# Meeting a Mixed Site: A Small Binder on a Streptomyces SseB Family Protein

An arginine gives this site its character. It sits on a helix of an SseB family protein from *Streptomyces*, one face of a surface that is otherwise largely hydrophobic, so a binder here must satisfy a positive charge and cover greasy side chains at once.

Target sequence: MKADAANSPTGGVGALARATLAAEIHDLYDGQGDGDRLLAAFRAAALYVPLAESEPACSVETDGVQWLYAFTSTTELKRFARARAETGNDFGWASGRIRYWTVLGSRLLDIAVPAAVTETRTATGIAVDVGGIRQLLMPPVSGVVPDRVAVDLLDLDRT

The arginine is R84. On the same helix lie F80 and A83; nearby strands carry W67, Y69 and the run L136, L137 and M138. Another helix offers L28 and Y29, and loops around G131 to I133 and V141 to V144 complete the surface.

The binder is a minibinder of 82 residues.

Starting binder: SDDDDIEIELKGDIVTVKRKGKKPISVDVLGLLNKKNRKKMKKAQKAFLKELKGKPKSRKQLDDFEEVMDAIFDFLDRLDDD

This is the structural model for those sequences.
Amino acid sequence: MKADAANSPTGGVGALARATLAAEIHDLYDGQGDGDRLLAAFRAAALYVPLAESEPACSVETDGVQWLYAFTSTTELKRFARARAETGNDFGWASGRIRYWTVLGSRLLDIAVPAAVTETRTATGIAVDVGGIRQLLMPPVSGVVPDRVAVDLLDLDRT
Amino acid sequence: SDDDDIEIELKGDIVTVKRKGKKPISVDVLGLLNKKNRKKMKKAQKAFLKELKGKPKSRKQLDDFEEVMDAIFDFLDRLDDD
């Protein structure tokens, strides 16, 4: 099972990759961050991605940049979901059930972001650990997302 | 000036920054509404953007996004003073 890959002996490798990303973000907060190491750690990490019904949840607005949510642990995911349920904008999570996928950061950046741009015609970044003490926004710029969907390099039909 | 160039709207947990001649940018500020963590988060986010400025393709985009983030943090700080 692919969930076993996240929770099996190789899931131990997966847990290490998430721990490495969390440590890189922690180093950033401590003034010792390295953008290249953090980006590499993100791409190697299997992140928890909450679902709104059957699709990844995002910070949808009518215009501008939207954000796909990704979490370095289920603790961070649960904290976010609880905060959303309290504000009444929770994507159906008030029932106490949070559906999610485990997705490699490389797949989020290289596949999910472009797919979201195509589907919504909205520039798309990644918001990591929103609602936690070490959240991070990964903007849709060159060097983070593929160039074809980077905000300043993309001719989006949004005029 | 800043007043002519930037408009900021908070709606729930989403801040939208509107800049003259540019597409609006919406940011989820759920964790940033917590005043006691905001200073650390501001520093960390700016540090991440600074670490990316060494990439030639993204320099303008990063400067642009950094401007938006500065505006958001300033806006949230003003809300707390009220």
């Amino acid at each position: 099972m692919k969930a076993d890959a996240a929770n099996s002996p190789t899931g131990g490798v997966g847990a290490l990759a998430r721990a490495t990303l969390a440590a890189e973000i922690h180093d950033l907060y401590d003034g010792q961050g390295d953008g290249d190491r953090l980006l590499a750690a993100f791409r190697a990490a299997a992140l928890y991605v909450p679902l709104a019904e059957s699709e990844p949840a995002c910070s949808v607005e009518t215009d501008g940049v939207q954000w796909l949510y990704a979490f370095t642990s289920t603790t961070e995911l649960k904290r976010f979901a609880r905060a959303r349920a309290e504000t009444g904008n929770d994507f159906g999570w008030a029932s106490g059930r949070i559906r999610y996928w485990t997705v490699l950061g490389s797949r989020l950046l290289d596949i999910a972001v472009p797919a979201a741009v195509t589907e919504t015609r909205t520039a798309t970044g990644i918001a990591v650990d929103v609602g936690g003490i070490r959240q991070l926004l990964m903007p849709p710029v060159s060097g983070v997302v593929p160039d074809r969907v980077a905000v300043d390099l993309l001719d989006l039909d949004r005029t | 000036s800043d007043d002519d160039d930037i408009e900021i709207e908070l709606k729930g947990d989403i801040v939208t920054v509107k800049r003259k001649g540019k597409k609006p940018i919406s940011v989820d500020v759920l964790g940033l509404l917590n005043k006691k963590n905001r200073k650390k988060m501001k520093k960390a986010q700016k540090a991440f953007l600074k670490e990316l400025k060494g990439k030639p393709k993204s320099r303008k985009q990063l400067d642009d996004f950094e401007e938006v983030m500065d505006a958001i943090f300033d806006f949230l700080d003003r809300l707390d003073d009220d």

Its strand 3 ran beside the target's V65 and W67, its helix 1 covered L28, Y29 and the L136 to M138 strand, and its helix 2 reached V141 and W67. The binder's D13 and D28 both paired with R84. Every structure here, and every verdict on binding, was computed; nothing was measured at the bench.

## 1. F65A

The first candidate changed F65, on the binder's helix 2. Its aromatic ring lay against the target's W67, L137 and P139.

The F65A form of the binder was predicted to grip the target less tightly, a plain loss, and the starting design remained the current lead. A65 kept no steady contact with the target, and the neighboring M69 also lost its hold on L137. The likely reason is size: a methyl group is too small to replace a phenyl ring on this hydrophobic patch.

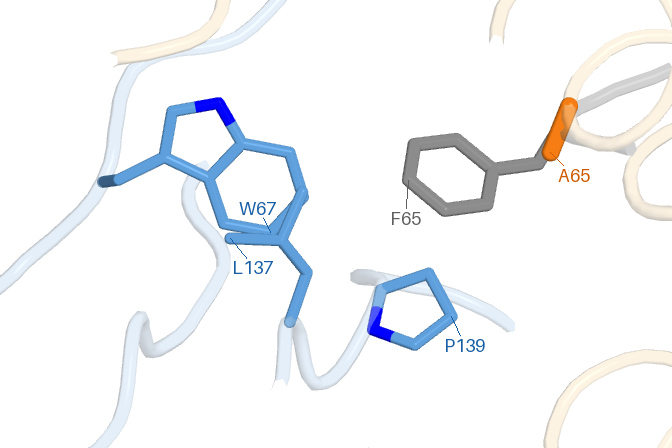
With the old side chain in gray, the new one in orange and the target in blue, F65A is shown beside W67, L137 and P139. Each close-up shows one of several predicted models, with close polar atoms joined by dashes; the text goes by what most predictions agree on, which may be fewer bonds.

## 2. I14V + L30F

This candidate paired two swaps. I14, on the binder's strand 2, only brushed the target's S59. L30, in a loop, sat against F80, A83, V130 and G131.

It would seem from the model that I14V + L30F left affinity for the target about where it was, so neither swap was carried forward. V14 now met V60, while F30 kept A83, V130 and G131 but gave up F80. Perhaps these small changes offset one another, though the pair cannot show what either did alone.

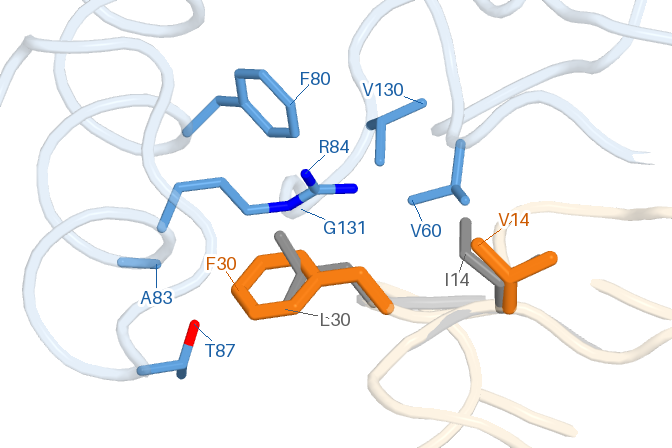
L30F and I14V are shown with V60, F80, A83, R84, T87, V130 and G131 of the target.

## 3. L30I

Here L30 was swapped alone, again starting from contacts with the target's F80, A83, V130 and G131.

Predicted effect: L30I in the binder — strengthened binding to the target, by a plain margin. It became the current lead, and I30 was carried forward. The new side chain kept F80 and A83, added R84 and let go of V130 and G131. Leucine and isoleucine are equally large and similarly greasy, so the gain probably reflects shape, with isoleucine's branch nearer the backbone.

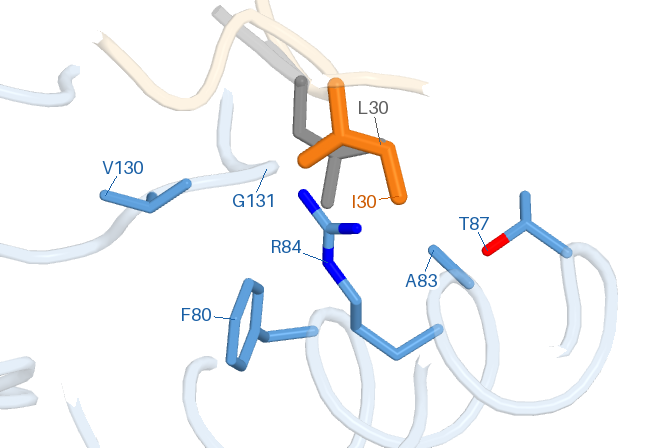
L30I is shown against F80, A83, R84, T87, V130 and G131 of the target.

## 4. K22I

K22, in a binder loop, had no steady contact with the target in the current lead.

The K22I form was predicted to grip the target about as tightly as before, and the lead stood. I22 did settle against the target's L154, a sensible meeting of two hydrophobic side chains. That one contact apparently added too little to matter.

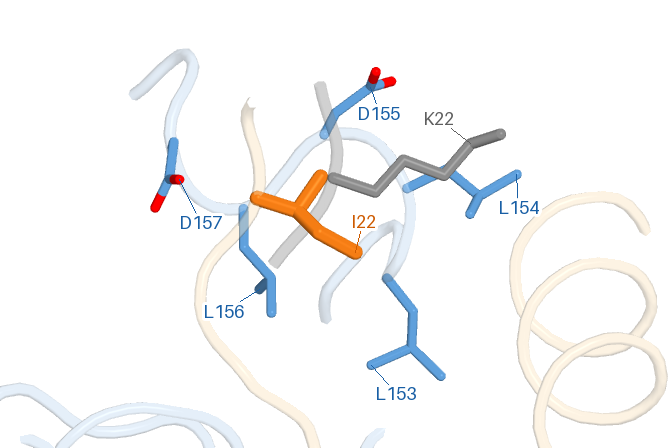
K22I is shown near L153, L154, D155, L156 and D157 of the target.

## 5. I30V + G31N

Two neighboring loop residues changed together. I30 covered the target's F80, A83 and R84; G31 only grazed G131 and Q135.

It would seem from the prediction that I30V + G31N left affinity for the target much lower, and the lead was kept. N31 gained contact with G131 and a hydrogen bond to the backbone of G132, but V30 merely skimmed A83, V130 and G131. Valine is smaller than isoleucine, so lost coverage at position 30 may explain much of the fall, although the two swaps were not separated.

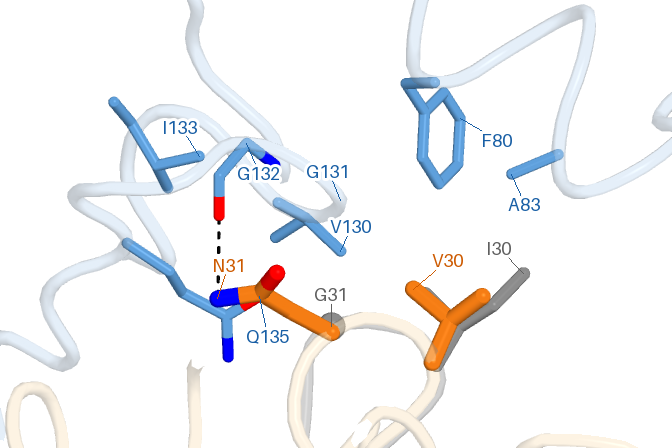
I30V and G31N are shown with F80, A83, V130, G131, G132, I133 and Q135 of the target.

## 6. Q45M + K55R

Q45, on the binder's helix 1, lay against the target's L137 and hydrogen-bonded to its backbone through the side chain. K55, in a loop, formed a salt bridge with D36.

Predicted effect: Q45M + K55R in the binder — weakened binding to the target, plainly. Neither swap was kept. R55 held on to D36 and added a hydrogen bond to the backbone of G143. M45 touched L136 and L137 but lost the hydrogen bond, as methionine has no amide to make one. That loss is a plausible cause, not an isolated one; contacts from F48 to M138 and from L49 to P139 also disappeared.

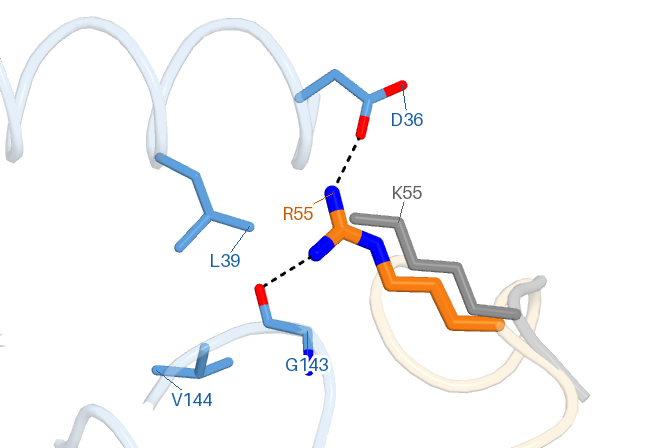
K55R is shown beside D36, L39, G143 and V144 of the target.

## 7. F48I

F48, on the binder's helix 1, was in contact with the target's L28, L38, L136 and M138.

The F48I form of the binder was predicted to grip the target far less tightly, so F48 stayed in the lead. I48 still reached L28, L38 and L136, but not M138. The remaining contacts look respectable, yet isoleucine lacks the breadth of an aromatic ring, and this hydrophobic pocket probably needs it filled.

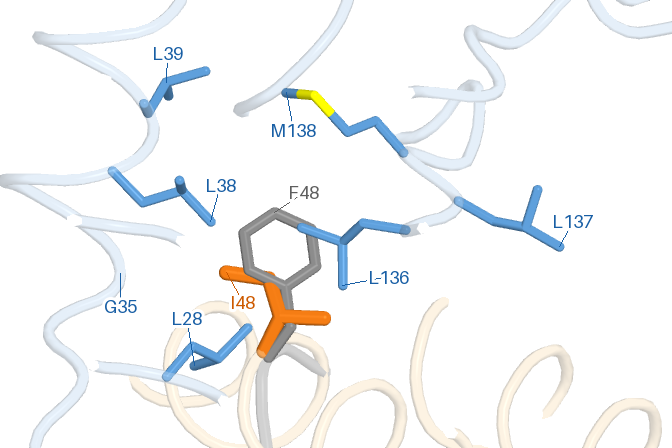
F48I is shown among L28, G35, L38, L39, L136, L137 and M138 of the target.

## 8. K22F + D28K

K22 again began without a steady contact. D28, on the binder's strand 3, touched the target's Y69 and V130, hydrogen-bonded to Y69 and formed a salt bridge with R84.

It would seem from the model that K22F + D28K left affinity for the target far lower, and the lead did not change. F22 found no steady contact either. K28 still lay against Y69, but its positive charge now sat close to that of R84. Repulsion in place of attraction is the likeliest reason, though other contacts shifted too.

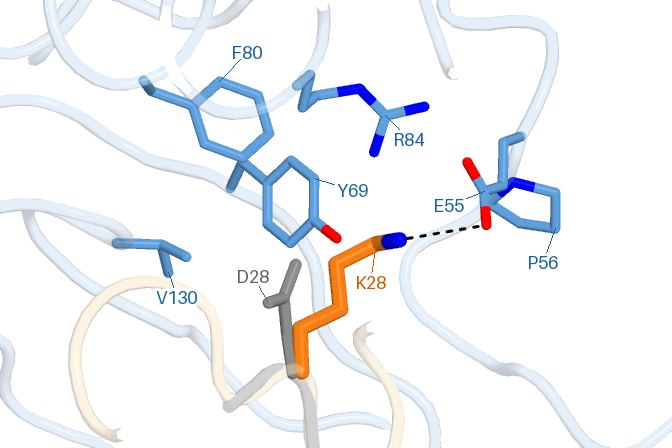
D28K is shown near E55, P56, Y69, F80, R84 and V130 of the target.

## 9. K22E + F48Y

This candidate joined K22E, at a position without target contact, to F48Y, at the ring that met L28, L38, L136 and M138.

Predicted effect: K22E + F48Y in the binder — left binding to the target about as it was. The lead carried on unchanged. E22 touched nothing steadily, while Y48 kept all four of the old contacts and added P139. Tyrosine retains the aromatic ring, which may be why the swap was tolerated, even as the binder's K57 lost its salt bridge with D147.

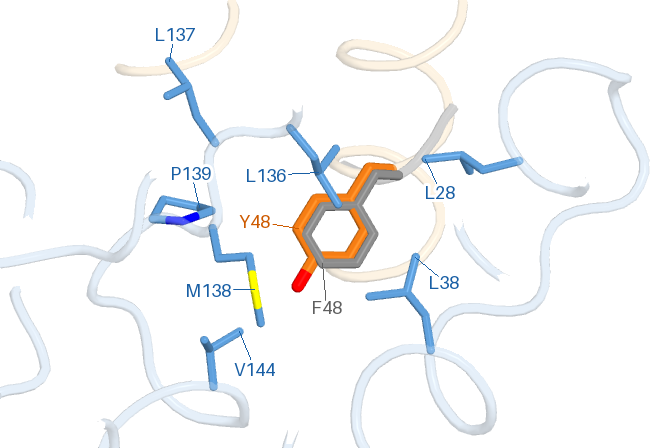
F48Y is shown with L28, L38, L136, L137, M138, P139 and V144 of the target.

## 10. D28L + K55L

Both swaps replaced charged residues with leucine. D28 had its hydrogen bond to the target's Y69 and its salt bridge with R84; K55 had its salt bridge with D36.

The D28L + K55L form was predicted to grip the target far less tightly, and both charged residues stayed in the lead. The modelled placement was too uncertain to read new contacts from. Leucine cannot form a salt bridge, so losing two charge pairs is a reasonable suspicion, but the share of each is unknown.

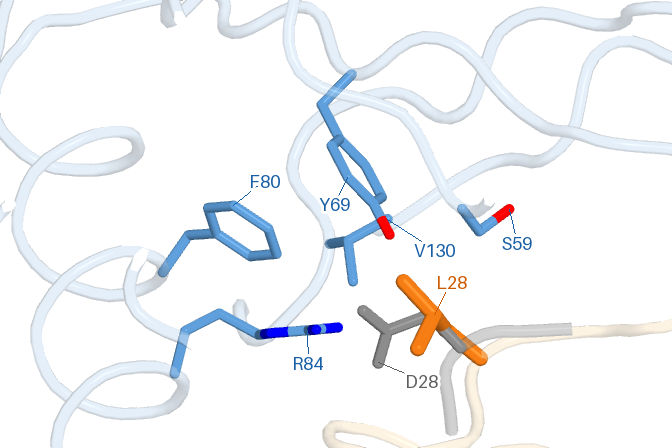
D28L is shown near S59, Y69, F80, R84 and V130 of the target.

## 11. V27D + L52K

V27, on the binder's strand 3, rested on the target's L137. L52, on helix 1, rested on V144.

It would seem from the prediction that V27D + L52K left affinity for the target far lower; the lead was retained. The binder also took up a different pose, so contacts cannot be compared one for one. K52 formed a salt bridge with D36 and touched G143 and V144, whereas D27 had only glancing contacts, among them V60, Y69 and R84. A charged group in place of greasy V27 is a likely burden, though the pair leaves this unproven.

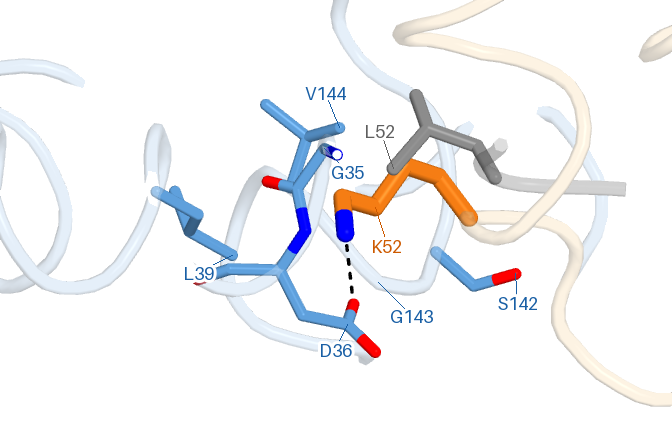
L52K is shown with G35, D36, L39, S142, G143 and V144 of the target.

## 12. I30D

I30, carried in the lead since L30I, covered the target's F80, A83 and R84.

Predicted effect: I30D in the binder — weakened binding to the target severely, and I30 was retained. D30 barely met G131, and the binder's D13 lost its hydrogen bond to T87. Despite R84 nearby, no salt bridge appeared. The probable cause is a charged side chain replacing a greasy one beside F80 and A83.

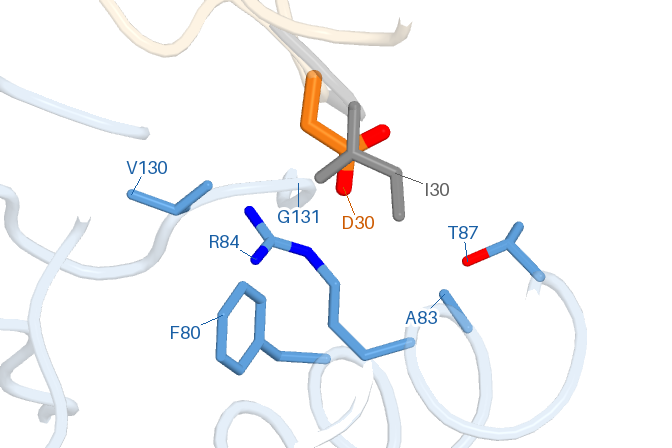
I30D is shown with F80, A83, R84, T87, V130 and G131 of the target.

## 13. L62Y

L62, on the binder's helix 2, lay against the target's V141.

The L62Y form was predicted to grip the target less tightly, by a plain margin, so the lead kept L62. Y62 still touched V141 and even gained a hydrogen bond to the backbone of S142. The contacts therefore do not explain the loss; tyrosine's extra bulk may carry a cost they do not reveal.

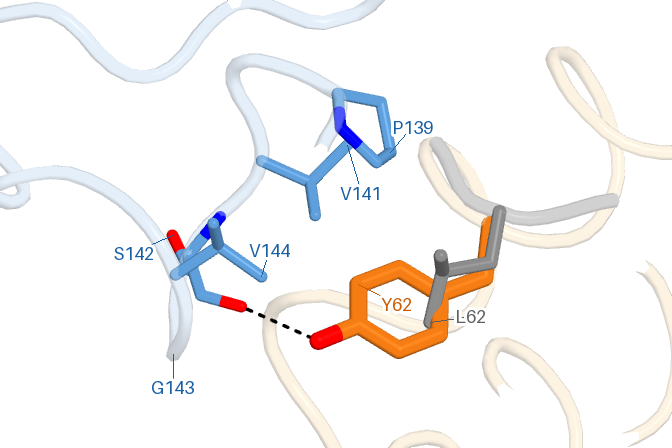
L62Y is shown near P139, V141, S142, G143 and V144 of the target.

## 14. S26A + F65V

S26, on the binder's strand 3, hydrogen-bonded to the target's W67 through its backbone. F65, on helix 2, covered W67, L137 and P139.

It would seem from the model that S26A + F65V left affinity for the target far lower, and neither swap entered the lead. A26 kept the backbone hydrogen bond and gained V60, but V65 held only P139. Lost aromatic bulk at position 65 is a fair inference, consistent with F65A, though S26A may have contributed.

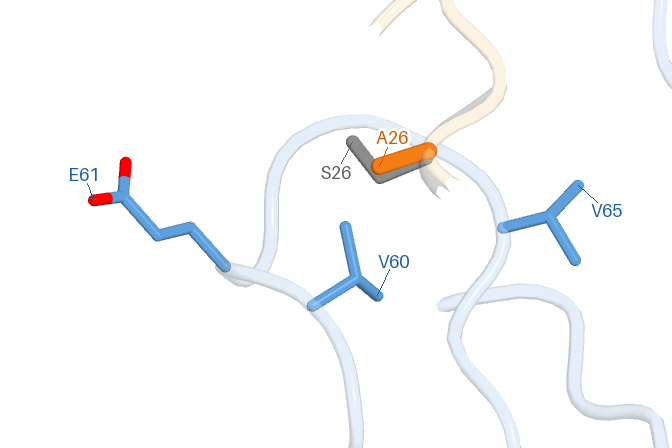
S26A is shown beside V60, E61 and V65 of the target.

## 15. V27F

V27 was in contact with the target's L137.

Predicted effect: V27F in the binder — weakened binding to the target, plainly, and V27 stayed. F27 kept L137 and added W67, while the binder's D13 lost its contact with T87. More aromatic contact did not bring a better result; the larger ring may simply be too bulky here.

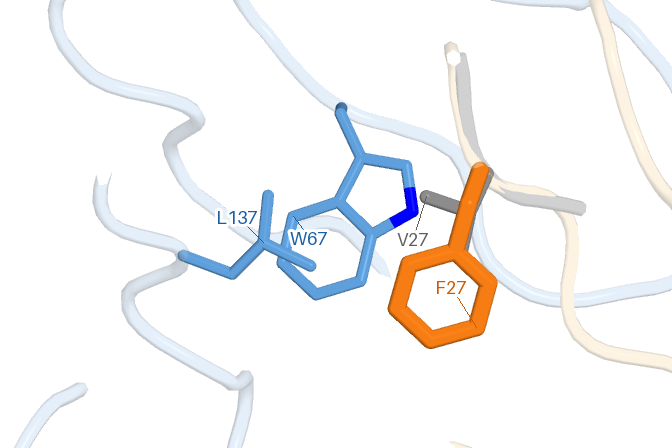
V27F is shown against W67 and L137 of the target.

## 16. G31A + K40E

G31 only grazed the target's G131 and Q135. K40, on the binder's helix 1, lay along Y29.

The G31A + K40E form was predicted to grip the target less tightly, a plain loss, and the lead was unchanged. A31 made firmer contact with G131 and Q135, and E40 still met Y29, but the binder's M41 lost Q135. These modest changes do not clearly explain the result, nor show which swap was responsible.

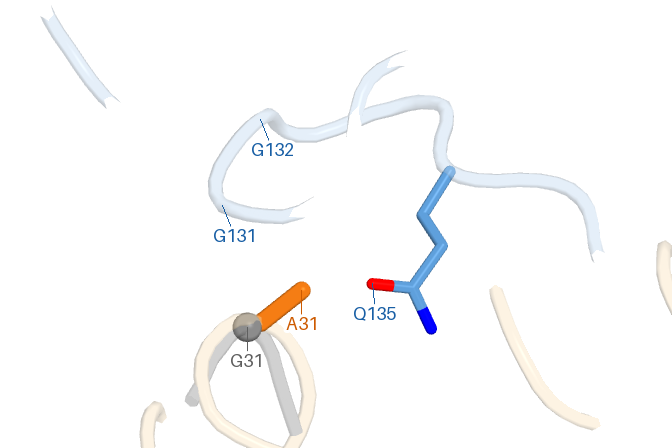
G31A is shown near G131, G132 and Q135 of the target.

## 17. K23L + M41Q

K23, in a binder loop, just grazed the target's D63 and G64. M41, on helix 1, touched Y29, I133 and Q135.

It would seem from the prediction that K23L + M41Q left affinity for the target plainly higher, and both swaps joined the lead. L23 settled against G64 and L156, and Q41 kept Y29 while hydrogen-bonding to the backbone of G132 and I133. A greasy contact and new polar pairing both make chemical sense, but their shares cannot be divided.

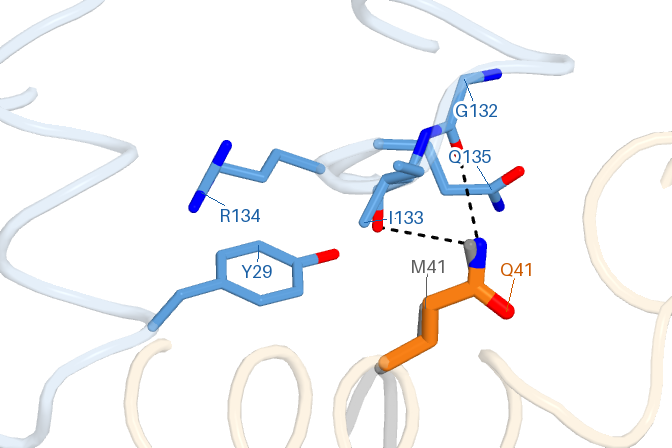
M41Q is shown with Y29, G132, I133, R134 and Q135 of the target.

## The final design

The best design overall was this last candidate, carrying L30I, K23L and M41Q. It was predicted to bind far better than the starting binder, and its modelled interface was confident.

Final binder: SDDDDIEIELKGDIVTVKRKGKLPISVDVIGLLNKKNRKKQKKAQKAFLKELKGKPKSRKQLDDFEEVMDAIFDFLDRLDDD

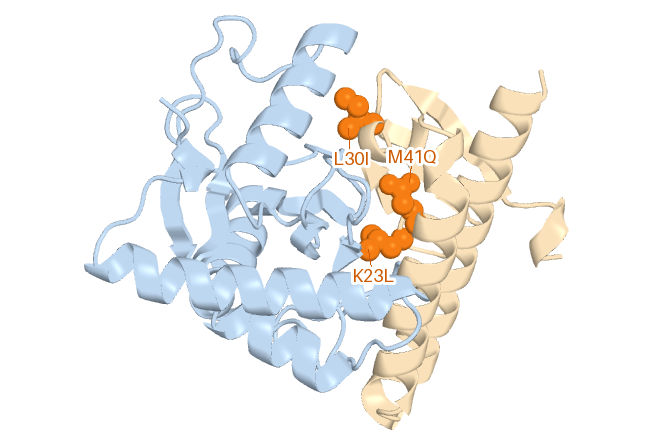
The whole final complex is shown with the target in pale blue, the binder in pale orange and the side chains that differ from the start as orange spheres.

## What this target wants from a binder

The predictions favor aromatic rings at two binder positions. At 48, against L28, L38, L136 and M138, phenylalanine served well and tyrosine was tolerated alongside K22E, while isoleucine fell far short. At 65, against W67, L137 and P139, alanine was worse, and valine sat in a pair that was much worse.

Position 30, facing F80 and A83, favors a greasy side chain of the right shape. Isoleucine beat leucine, and phenylalanine roughly matched leucine when paired with I14V. Aspartate was very poor, and valine appeared in a failing pair.

Position 28 favors a negative charge facing R84. Lysine and leucine there both accompanied large predicted losses, though always with a second swap. Position 27 favors compact, greasy valine: phenylalanine was worse, and aspartate came with a heavy loss and a changed pose. Position 62 favors leucine over tyrosine.

Glutamine at 41, reaching the backbone of G132 and I133, and leucine at 23, near L156, are favored as a pair. Keeping Q45 and G31 is the cautious choice, since their replacements appeared only in losing pairs. Position 22 looks permissive, at least toward isoleucine.

Above all, the predictions advise against putting charge on the greasy patches, positive charge beside R84, or small side chains where a ring fills space. They also warn that an added contact is no guarantee of tighter binding.